# Nanobody changes against a Bacteroides helix-turn-helix transcriptional regulator

The target is a helix-turn-helix transcriptional regulator from Bacteroides.

Target sequence: MDWNFISTVKRHVENNIDNQSFNVETLCSLMGMSRTSFYNKLKSLTDQAPADYIRLIRLEYAIRLLKEGEHNITEISEMTGFNDARYFRQVFKKHFNVSPSQYGKKIREHR

Starting nanobody, numbered sequentially along the chain: EVQLVESGGGVVQPGGSLRLSCVASRISISDNIMAWYRQTPGNQRDWLATIFGDDLTIYADSVKGRFTVSRDNAKNTVYLQMNSLRPEDTALYYCRDVFFNYWGQGTLVTVSS

A model of the two together, with the target as the first chain:
Amino acid sequence: MDWNFISTVKRHVENNIDNQSFNVETLCSLMGMSRTSFYNKLKSLTDQAPADYIRLIRLEYAIRLLKEGEHNITEISEMTGFNDARYFRQVFKKHFNVSPSQYGKKIREHR
Amino acid sequence: EVQLVESGGGVVQPGGSLRLSCVASRISISDNIMAWYRQTPGNQRDWLATIFGDDLTIYADSVKGRFTVSRDNAKNTVYLQMNSLRPEDTALYYCRDVFFNYWGQGTLVTVSS
Repeated sequence: MDWNFISTVKRHVENNIDNQSFNVETLCSLMGMSRTSFYNKLKSLTDQAPADYIRLIRLEYAIRLLKEGEHNITEISEMTGFNDARYFRQVFKKHFNVSPSQYGKKIREHR
Repeated sequence: EVQLVESGGGVVQPGGSLRLSCVASRISISDNIMAWYRQTPGNQRDWLATIFGDDLTIYADSVKGRFTVSRDNAKNTVYLQMNSLRPEDTALYYCRDVFFNYWGQGTLVTVSS
């Protein structure tokens, strides 16, 4: 298991979480890898393309912010590097099958 | 290598119950986002339920109130309790680790009289 690889990828993305210009090329540079090597390794470990994986990490971070309950959806989308809240809602629902507001409501009801 | 193995499928009459298990190996599912899906021949996999790291659960409308997802971290296992089963619940059932995008091989559930 390549825990160090995945944890390093997550660390780089999270250190740049609100930077909308952060992309696969930046990540590859930080990892010290060619795009081909990075793509192949990430695909073998997660079955996902690098751009999709960056978005997933951003969405996972957004879940933590939603649990804290201190920010609205628009603020969270900006804090996690998405261009606008509409796109954020679409991508969040695509990956987690629930909208960010539905998730936030459920968290408050569960507590 | 990472594996998710579903089990507990079988043949059951309408109105019956089954409990599916998804045992993970070479990966801890503690605090992971895990999900259940099902698939009928010729169709895409349908999302059924998600369990988040804090054990919050969300369900598709089609199974809400009938299905319950839970987790046992000590056994590295996710469960799907299925009650009030209907013939249209007949499908191959999969578990998934959402972040790592690992899928099991599936367990078959047949609901017929």

All structures and outcomes here are computed predictions, and none has been tested by experiment.

## Mutant 1: F52I

Binder F52, in CDR2, rests against target I63, F96 and Y103. Changing it to isoleucine is computed to be strongly unfavorable, so the starting design remains the running best. The mutant cannot be placed reliably on the target, which leaves no new contacts to read. A short, branched side chain may be a poor substitute for a flat ring among these aromatic neighbors.

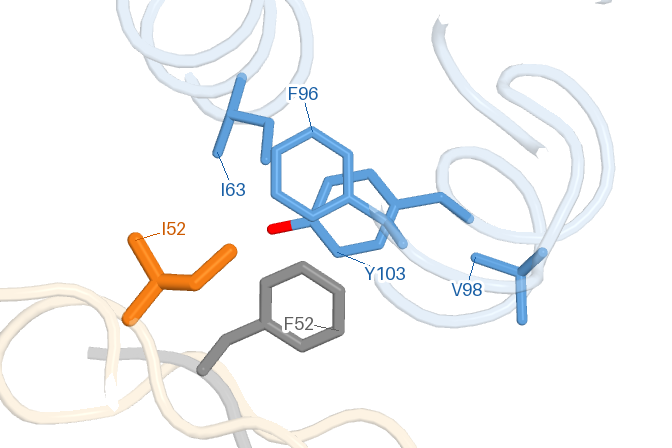
Binder change F52I, with the old side chain in gray, the new one in orange, and target I63, F96, V98 and Y103 in blue. Throughout, dashed lines are the polar contacts of just the one model drawn; the text goes by what most predictions agree on, which may be fewer bonds.

## Mutant 2: I58F

Binder I58, also in CDR2, touches target V98 and K106. Phenylalanine here is strongly favored by the calculation, and this mutant becomes the running best.

The ring keeps both neighbors and reaches target Q102 and Y103. Elsewhere, binder I27 meets target W3, binder F52 meets target V98, and binder T50 hydrogen-bonds to the backbone of target F96. The salt bridge between binder D54 and target K67 is lost. The broader side chain probably covers the target helix better and helps seat the rest of CDR2.

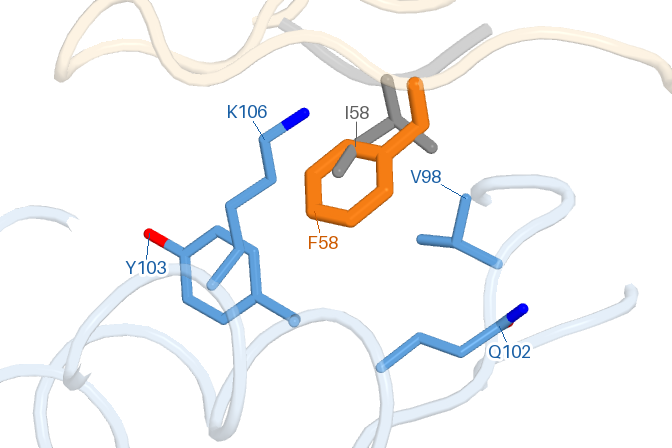
Binder change I58F beside target V98, Q102, Y103 and K106.

## Mutant 3: F99W

In CDR3, binder F99 lies against target Y53, L56, I57 and E60, while its backbone hydrogen-bonds to target Q48. Tryptophan is computed to be neutral relative to the running best and is not kept. It retains the backbone bond and trades target Y53 for K10, so the larger ring appears to shift the contact without improving it.

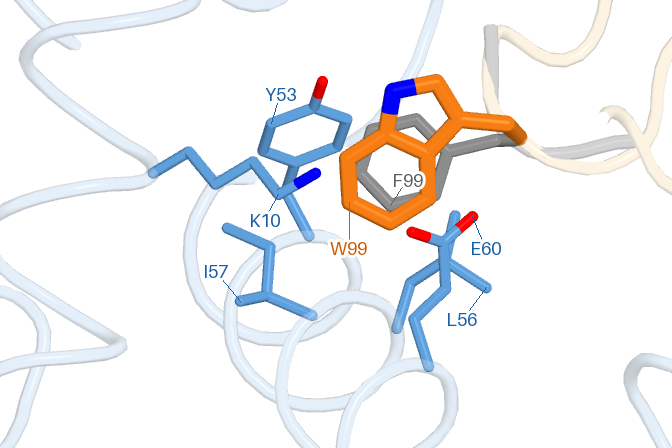
Binder change F99W with target K10, Y53, L56, I57 and E60.

## Mutant 4: F99S

Serine removes the binder F99 ring from target Y53, L56, I57 and E60. The calculation shows no real preference, and phenylalanine stays.

S99 hydrogen-bonds to target E60 but gives up the packing and the backbone bond to target Q48. Binder F58, N101 and Y102 also lose their respective contacts with target Q102, D47 and M1. The new polar bond may offset these losses, or the ring may contribute less than its contacts suggest.

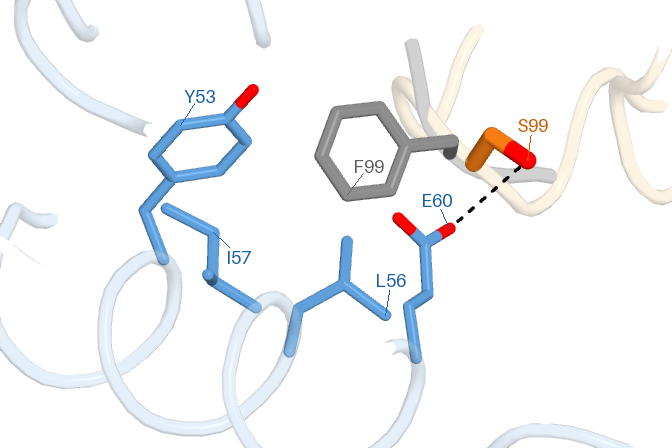
Binder change F99S near target Y53, L56, I57 and E60.

## Mutant 5: F99Y

Tyrosine adds a hydroxyl to the binder F99 ring, which sits on target Y53, L56, I57 and E60. The mutant comes out level with the running best and is set aside. Y99 keeps target L56, E60 and the backbone bond to Q48, but leaves Y53 and I57. Its hydroxyl finds no steady partner on the target, which may be why it adds nothing.

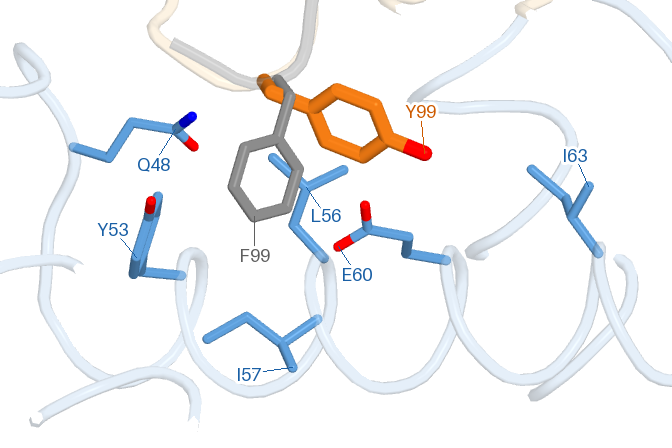
Binder change F99Y among target Q48, Y53, L56, I57, E60 and I63.

## Mutant 6: F52W

Binder F52, now touching target I63, F96, V98 and Y103, is enlarged to tryptophan. The change is disfavored by the calculation and is dropped.

W52 keeps those neighbors and adds target F92. However, binder T50 loses its bond to the target F96 backbone, and binder I27 and F58 part from target W3 and Q102, respectively. The bulkier ring seems to fit only by displacing other parts of the nanobody.

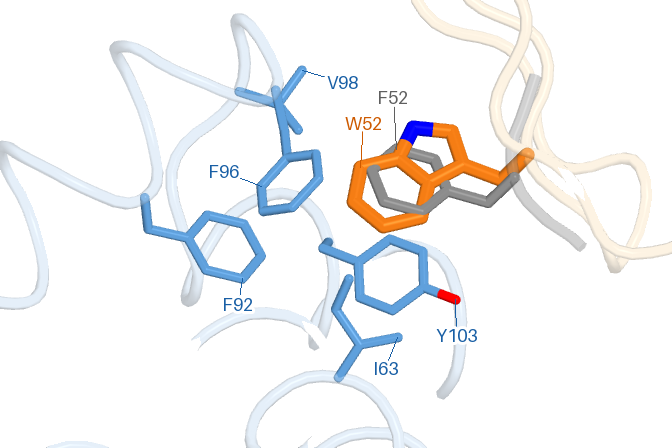
Binder change F52W with target I63, F92, F96, V98 and Y103.

## Mutant 7: R26Y

Binder R26, in CDR1, only grazes target W3. Replacing it with tyrosine is computed to make little difference, so arginine is retained. Y26 is similarly peripheral, and the hydrogen bond from binder N101 to target D47 disappears. This position probably lies too far out for charge or ring shape to matter much.

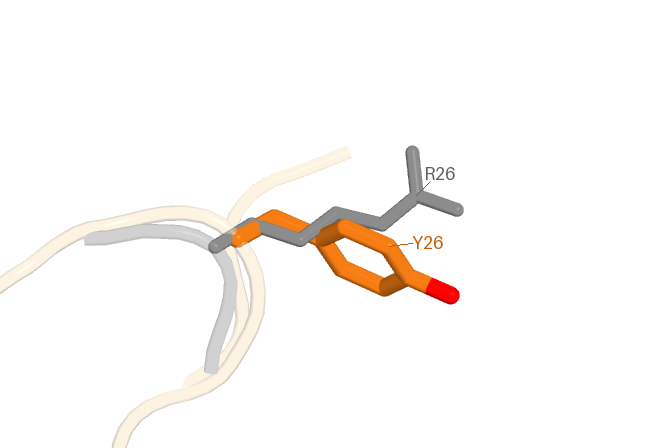
Binder change R26Y, with no target residue near enough to be drawn.

## Mutant 8: N101H

Binder N101, in CDR3, hydrogen-bonds to target D47 and leans on Q48 in the same loop. Histidine is neither favored nor disfavored, leaving the running best unchanged.

H101 touches target D47 and Q48, and its backbone bonds to that of target T46. Binder Y102 moves from target M1 to T46. One polar arrangement apparently replaces another of similar worth.

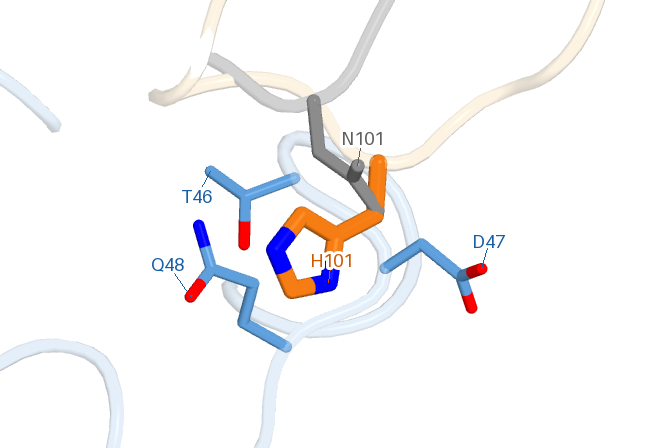
Binder change N101H beside target T46, D47 and Q48.

## Mutant 9: L56M

Binder L56, in CDR2, contacts K106, I107 and H110 on the target's last helix. The change to methionine is computed to be neutral and is not carried forward. M56 touches the same residues, suggesting that either nonpolar side chain covers this patch adequately.

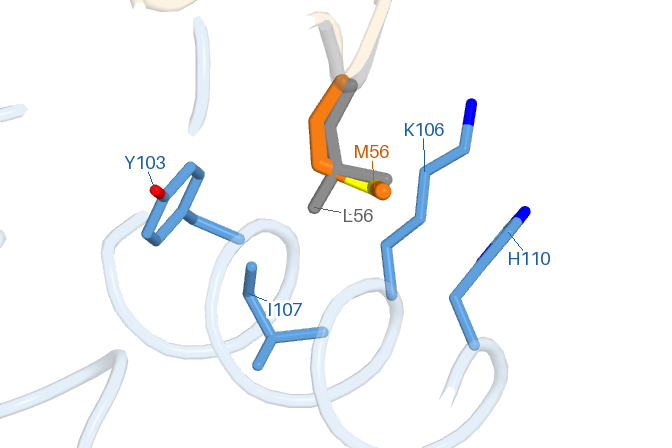
Binder change L56M with target Y103, K106, I107 and H110.

## Mutant 10: Y102V

Binder Y102, at the end of CDR3, touches target M1. With valine in its place, the calculation finds little to choose between mutant and running best, and tyrosine stays. V102 makes no lasting target contact, and binder N101 loses its hydrogen bond to target D47. Neither lost interaction seems to carry much weight in this design.

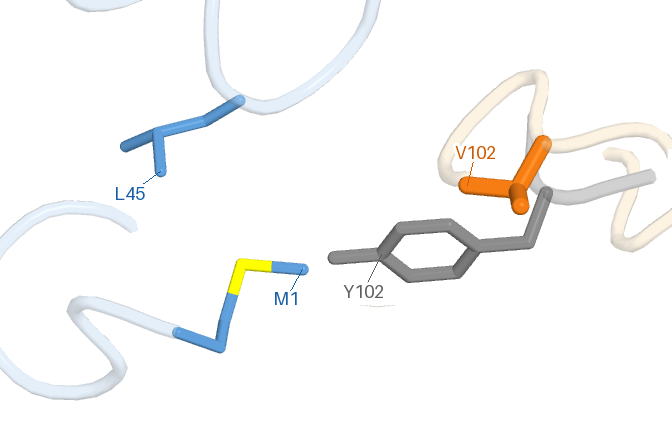
Binder change Y102V with target M1 and L45.

## Mutant 11: F52L

Leucine replaces the binder F52 ring that sits among target I63, F96, V98 and Y103. This is heavily disfavored by the calculation, and the running best stands.

L52 holds only target Y103. Hydrogen bonds vanish between binder Y37 and target N97, binder T50 and the target F96 backbone, and binder D54 and target Y103. Together with the isoleucine and tryptophan results, this suggests that hydrophobicity alone is insufficient and that the site suits a ring of phenylalanine's size.

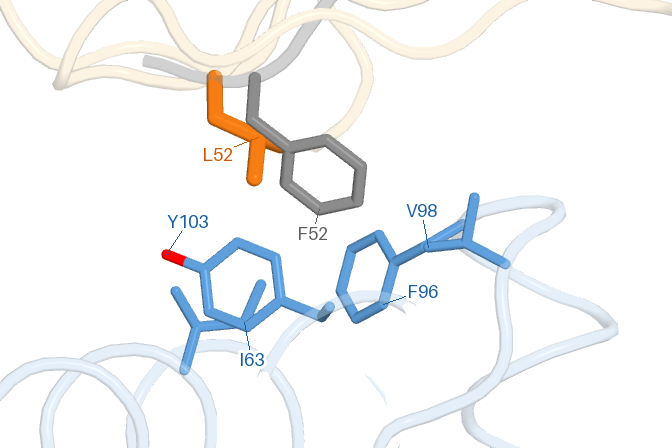
Binder change F52L among target I63, F96, V98 and Y103.

## Mutant 12: L56K

Binder L56, lying against target K106, I107 and H110, becomes lysine. The change is computed to be unfavorable and is discarded. K56 keeps these neighbors and also touches target Y103, so lost packing is not the explanation. The likelier cost is a positive charge placed beside target K106 and against nonpolar I107.

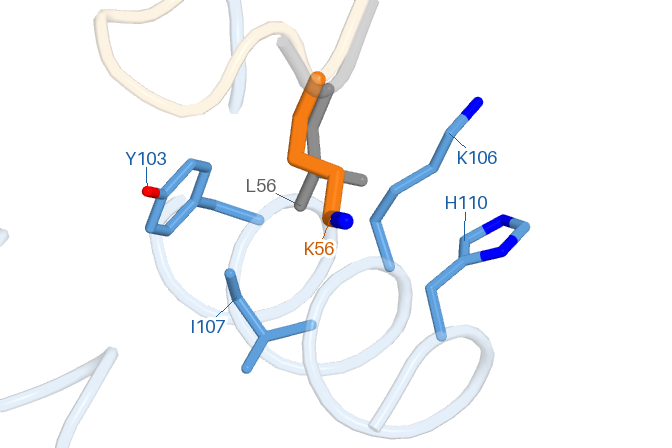
Binder change L56K near target Y103, K106, I107 and H110.

## Mutant 13: F99M

Methionine puts a flexible chain where the binder F99 ring meets target Y53, L56, I57 and E60. The calculation favors it, and F99M joins I58F in the running best.

M99 keeps the backbone bond to target Q48 and touches target L56 and E60, without any new partner. The contacts therefore do not explain the gain. One possibility is that methionine adapts to this surface more easily than the rings do, while supplying nonpolar cover that serine lacks.

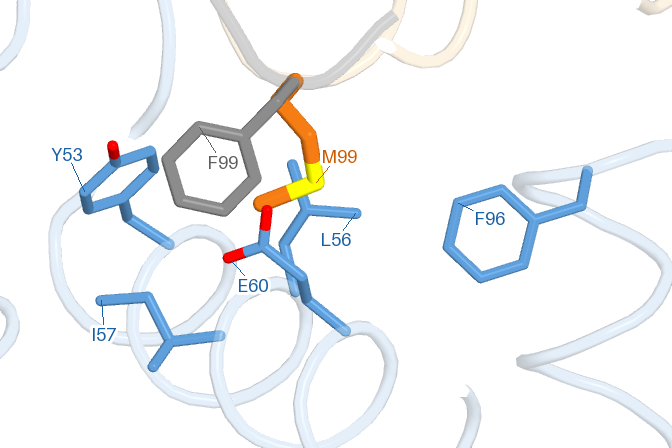
Binder change F99M with target Y53, L56, I57, E60 and F96.

## Mutant 14: L56Y

In the new running best, binder L56 touches target Y103, K106, I107 and H110. Tyrosine is computed to do about as well, so leucine remains. Y56 loses target Y103 and keeps the others. The position appears to accept varied, largely nonpolar shapes more readily than lysine's charge.

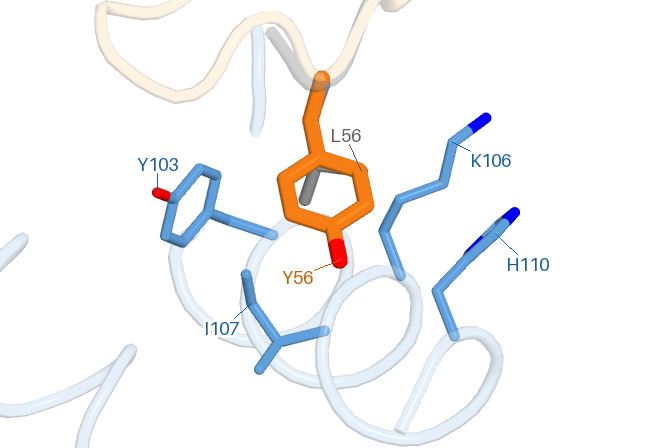
Binder change L56Y beside target Y103, K106, I107 and H110.

## Mutant 15: N101D

Binder N101, hydrogen-bonded to target D47, is changed to the similarly shaped aspartate. The mutant is disfavored by the calculation and is not kept.

D101 brings a negative charge close to target D47, and the backbone bond from binder M99 to target Q48 is lost. Repulsion is the probable cause, since histidine also gives up the bond to target D47 yet pays no evident price.

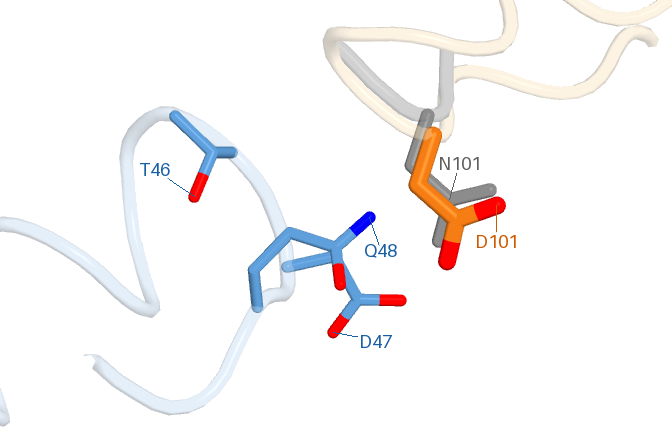
Binder change N101D with target T46, D47 and Q48.

## Mutant 16: I33Y

Binder I33, in CDR1, rests on target F96. Changing it to tyrosine has no clear computed effect, and the running best holds. Y33 extends to target E60 and I63 while keeping F96. Binder F100 gains target T46, but binder F58 loses target Q102, so the gains may be offset by a small shift in CDR2.

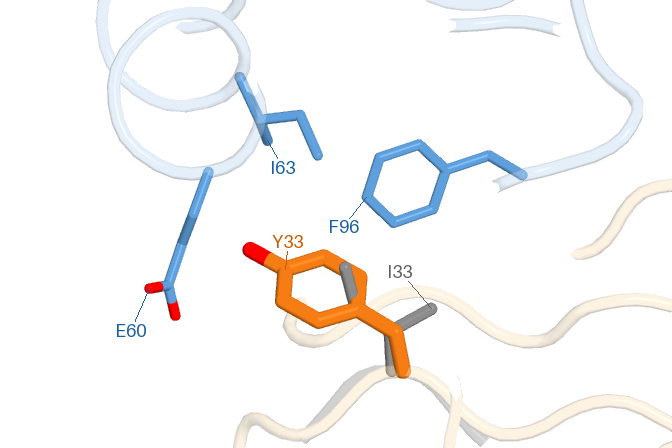
Binder change I33Y near target E60, I63 and F96.

## Mutant 17: F58I

Binder F58, which spans target V98, Q102, Y103 and K106, returns to isoleucine with M99 now present. The reversal is computed to be highly unfavorable, and phenylalanine is retained.

I58 reaches only target V98 and K106. Binder F52 loses target V98, and hydrogen bonds break between binder D54 and target Y103 and between the binder T57 backbone and target K106. This supports the idea that the ring helps position the whole loop.

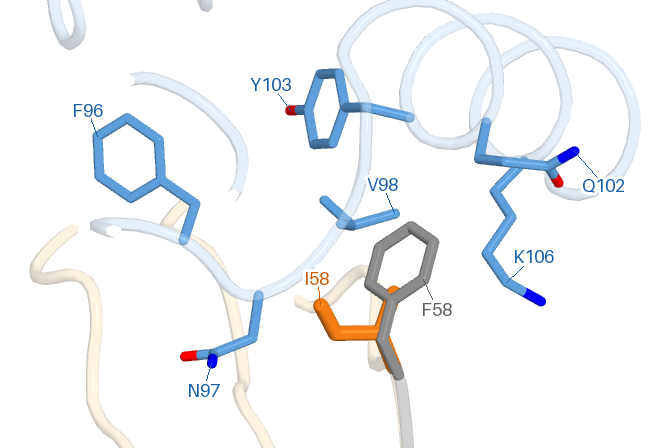
Binder change F58I with target F96, N97, V98, Q102, Y103 and K106.

## Mutant 18: V98M

Binder V98, in CDR3, touches target F96 and is lengthened to methionine. The change is computed to be favorable and enters the running best.

M98 lies against target H95 as well as F96, and its backbone hydrogen-bonds to H95. Binder F100 meets target T46, binder N101 pairs its backbone with that of T46, and binder Y102 bonds to the target S44 backbone. In exchange, binder L56 leaves target Y103, binder F100 leaves target I6, and binder M99 loses its backbone bond to target Q48. The longer side chain plausibly lets CDR3 settle into a better overall position.

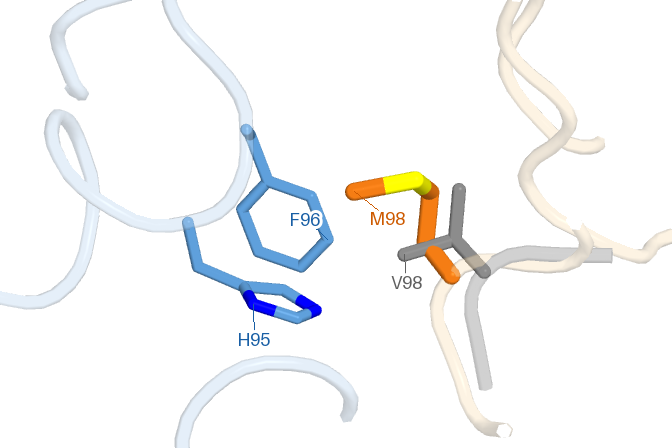
Binder change V98M beside target H95 and F96.

## The design with I58F, V98M and F99M

The overall best carries I58F, V98M and F99M. The calculation strongly favors it over the starting nanobody and predicts its interface with confidence.

Final sequence: EVQLVESGGGVVQPGGSLRLSCVASRISISDNIMAWYRQTPGNQRDWLATIFGDDLTFYADSVKGRFTVSRDNAKNTVYLQMNSLRPEDTALYYCRDMMFNYWGQGTLVTVSS

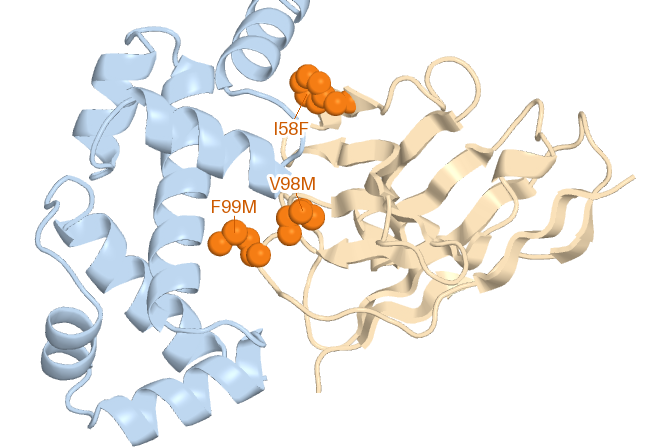
The whole final complex, with the target in pale blue, the binder in pale orange, and the side chains changed by I58F, V98M and F99M as orange spheres.

## What this target wants from a binder

Above all, the predictions favor phenylalanine at binder positions 52 and 58. In CDR2, F52 fits among target I63, F96 and Y103, while F58 covers target V98, Q102, Y103 and K106. Isoleucine at either position, or leucine at 52, carries a large computed penalty. Tryptophan at 52 is also disfavored, despite reaching more of the target.

In CDR3, the predictions favor methionine at binder 98, against target H95 and F96, and at binder 99, against target L56, I57 and E60. Position 99 is forgiving, as serine and the aromatic residues tried all fare about equally.

The calculation argues against placing like charges together: avoid lysine at binder 56, near target K106, and aspartate at binder 101, near target D47. Leucine, methionine or tyrosine suits the former, and asparagine or histidine the latter. The single changes tried at binder 26, 33 and 102 make little difference, although Y102 is tested only before V98M gives it new contacts. Across these mutants, added contacts alone do not make a change favorable, and a side chain seems to help most when its shape lets the surrounding loop sit well on the target.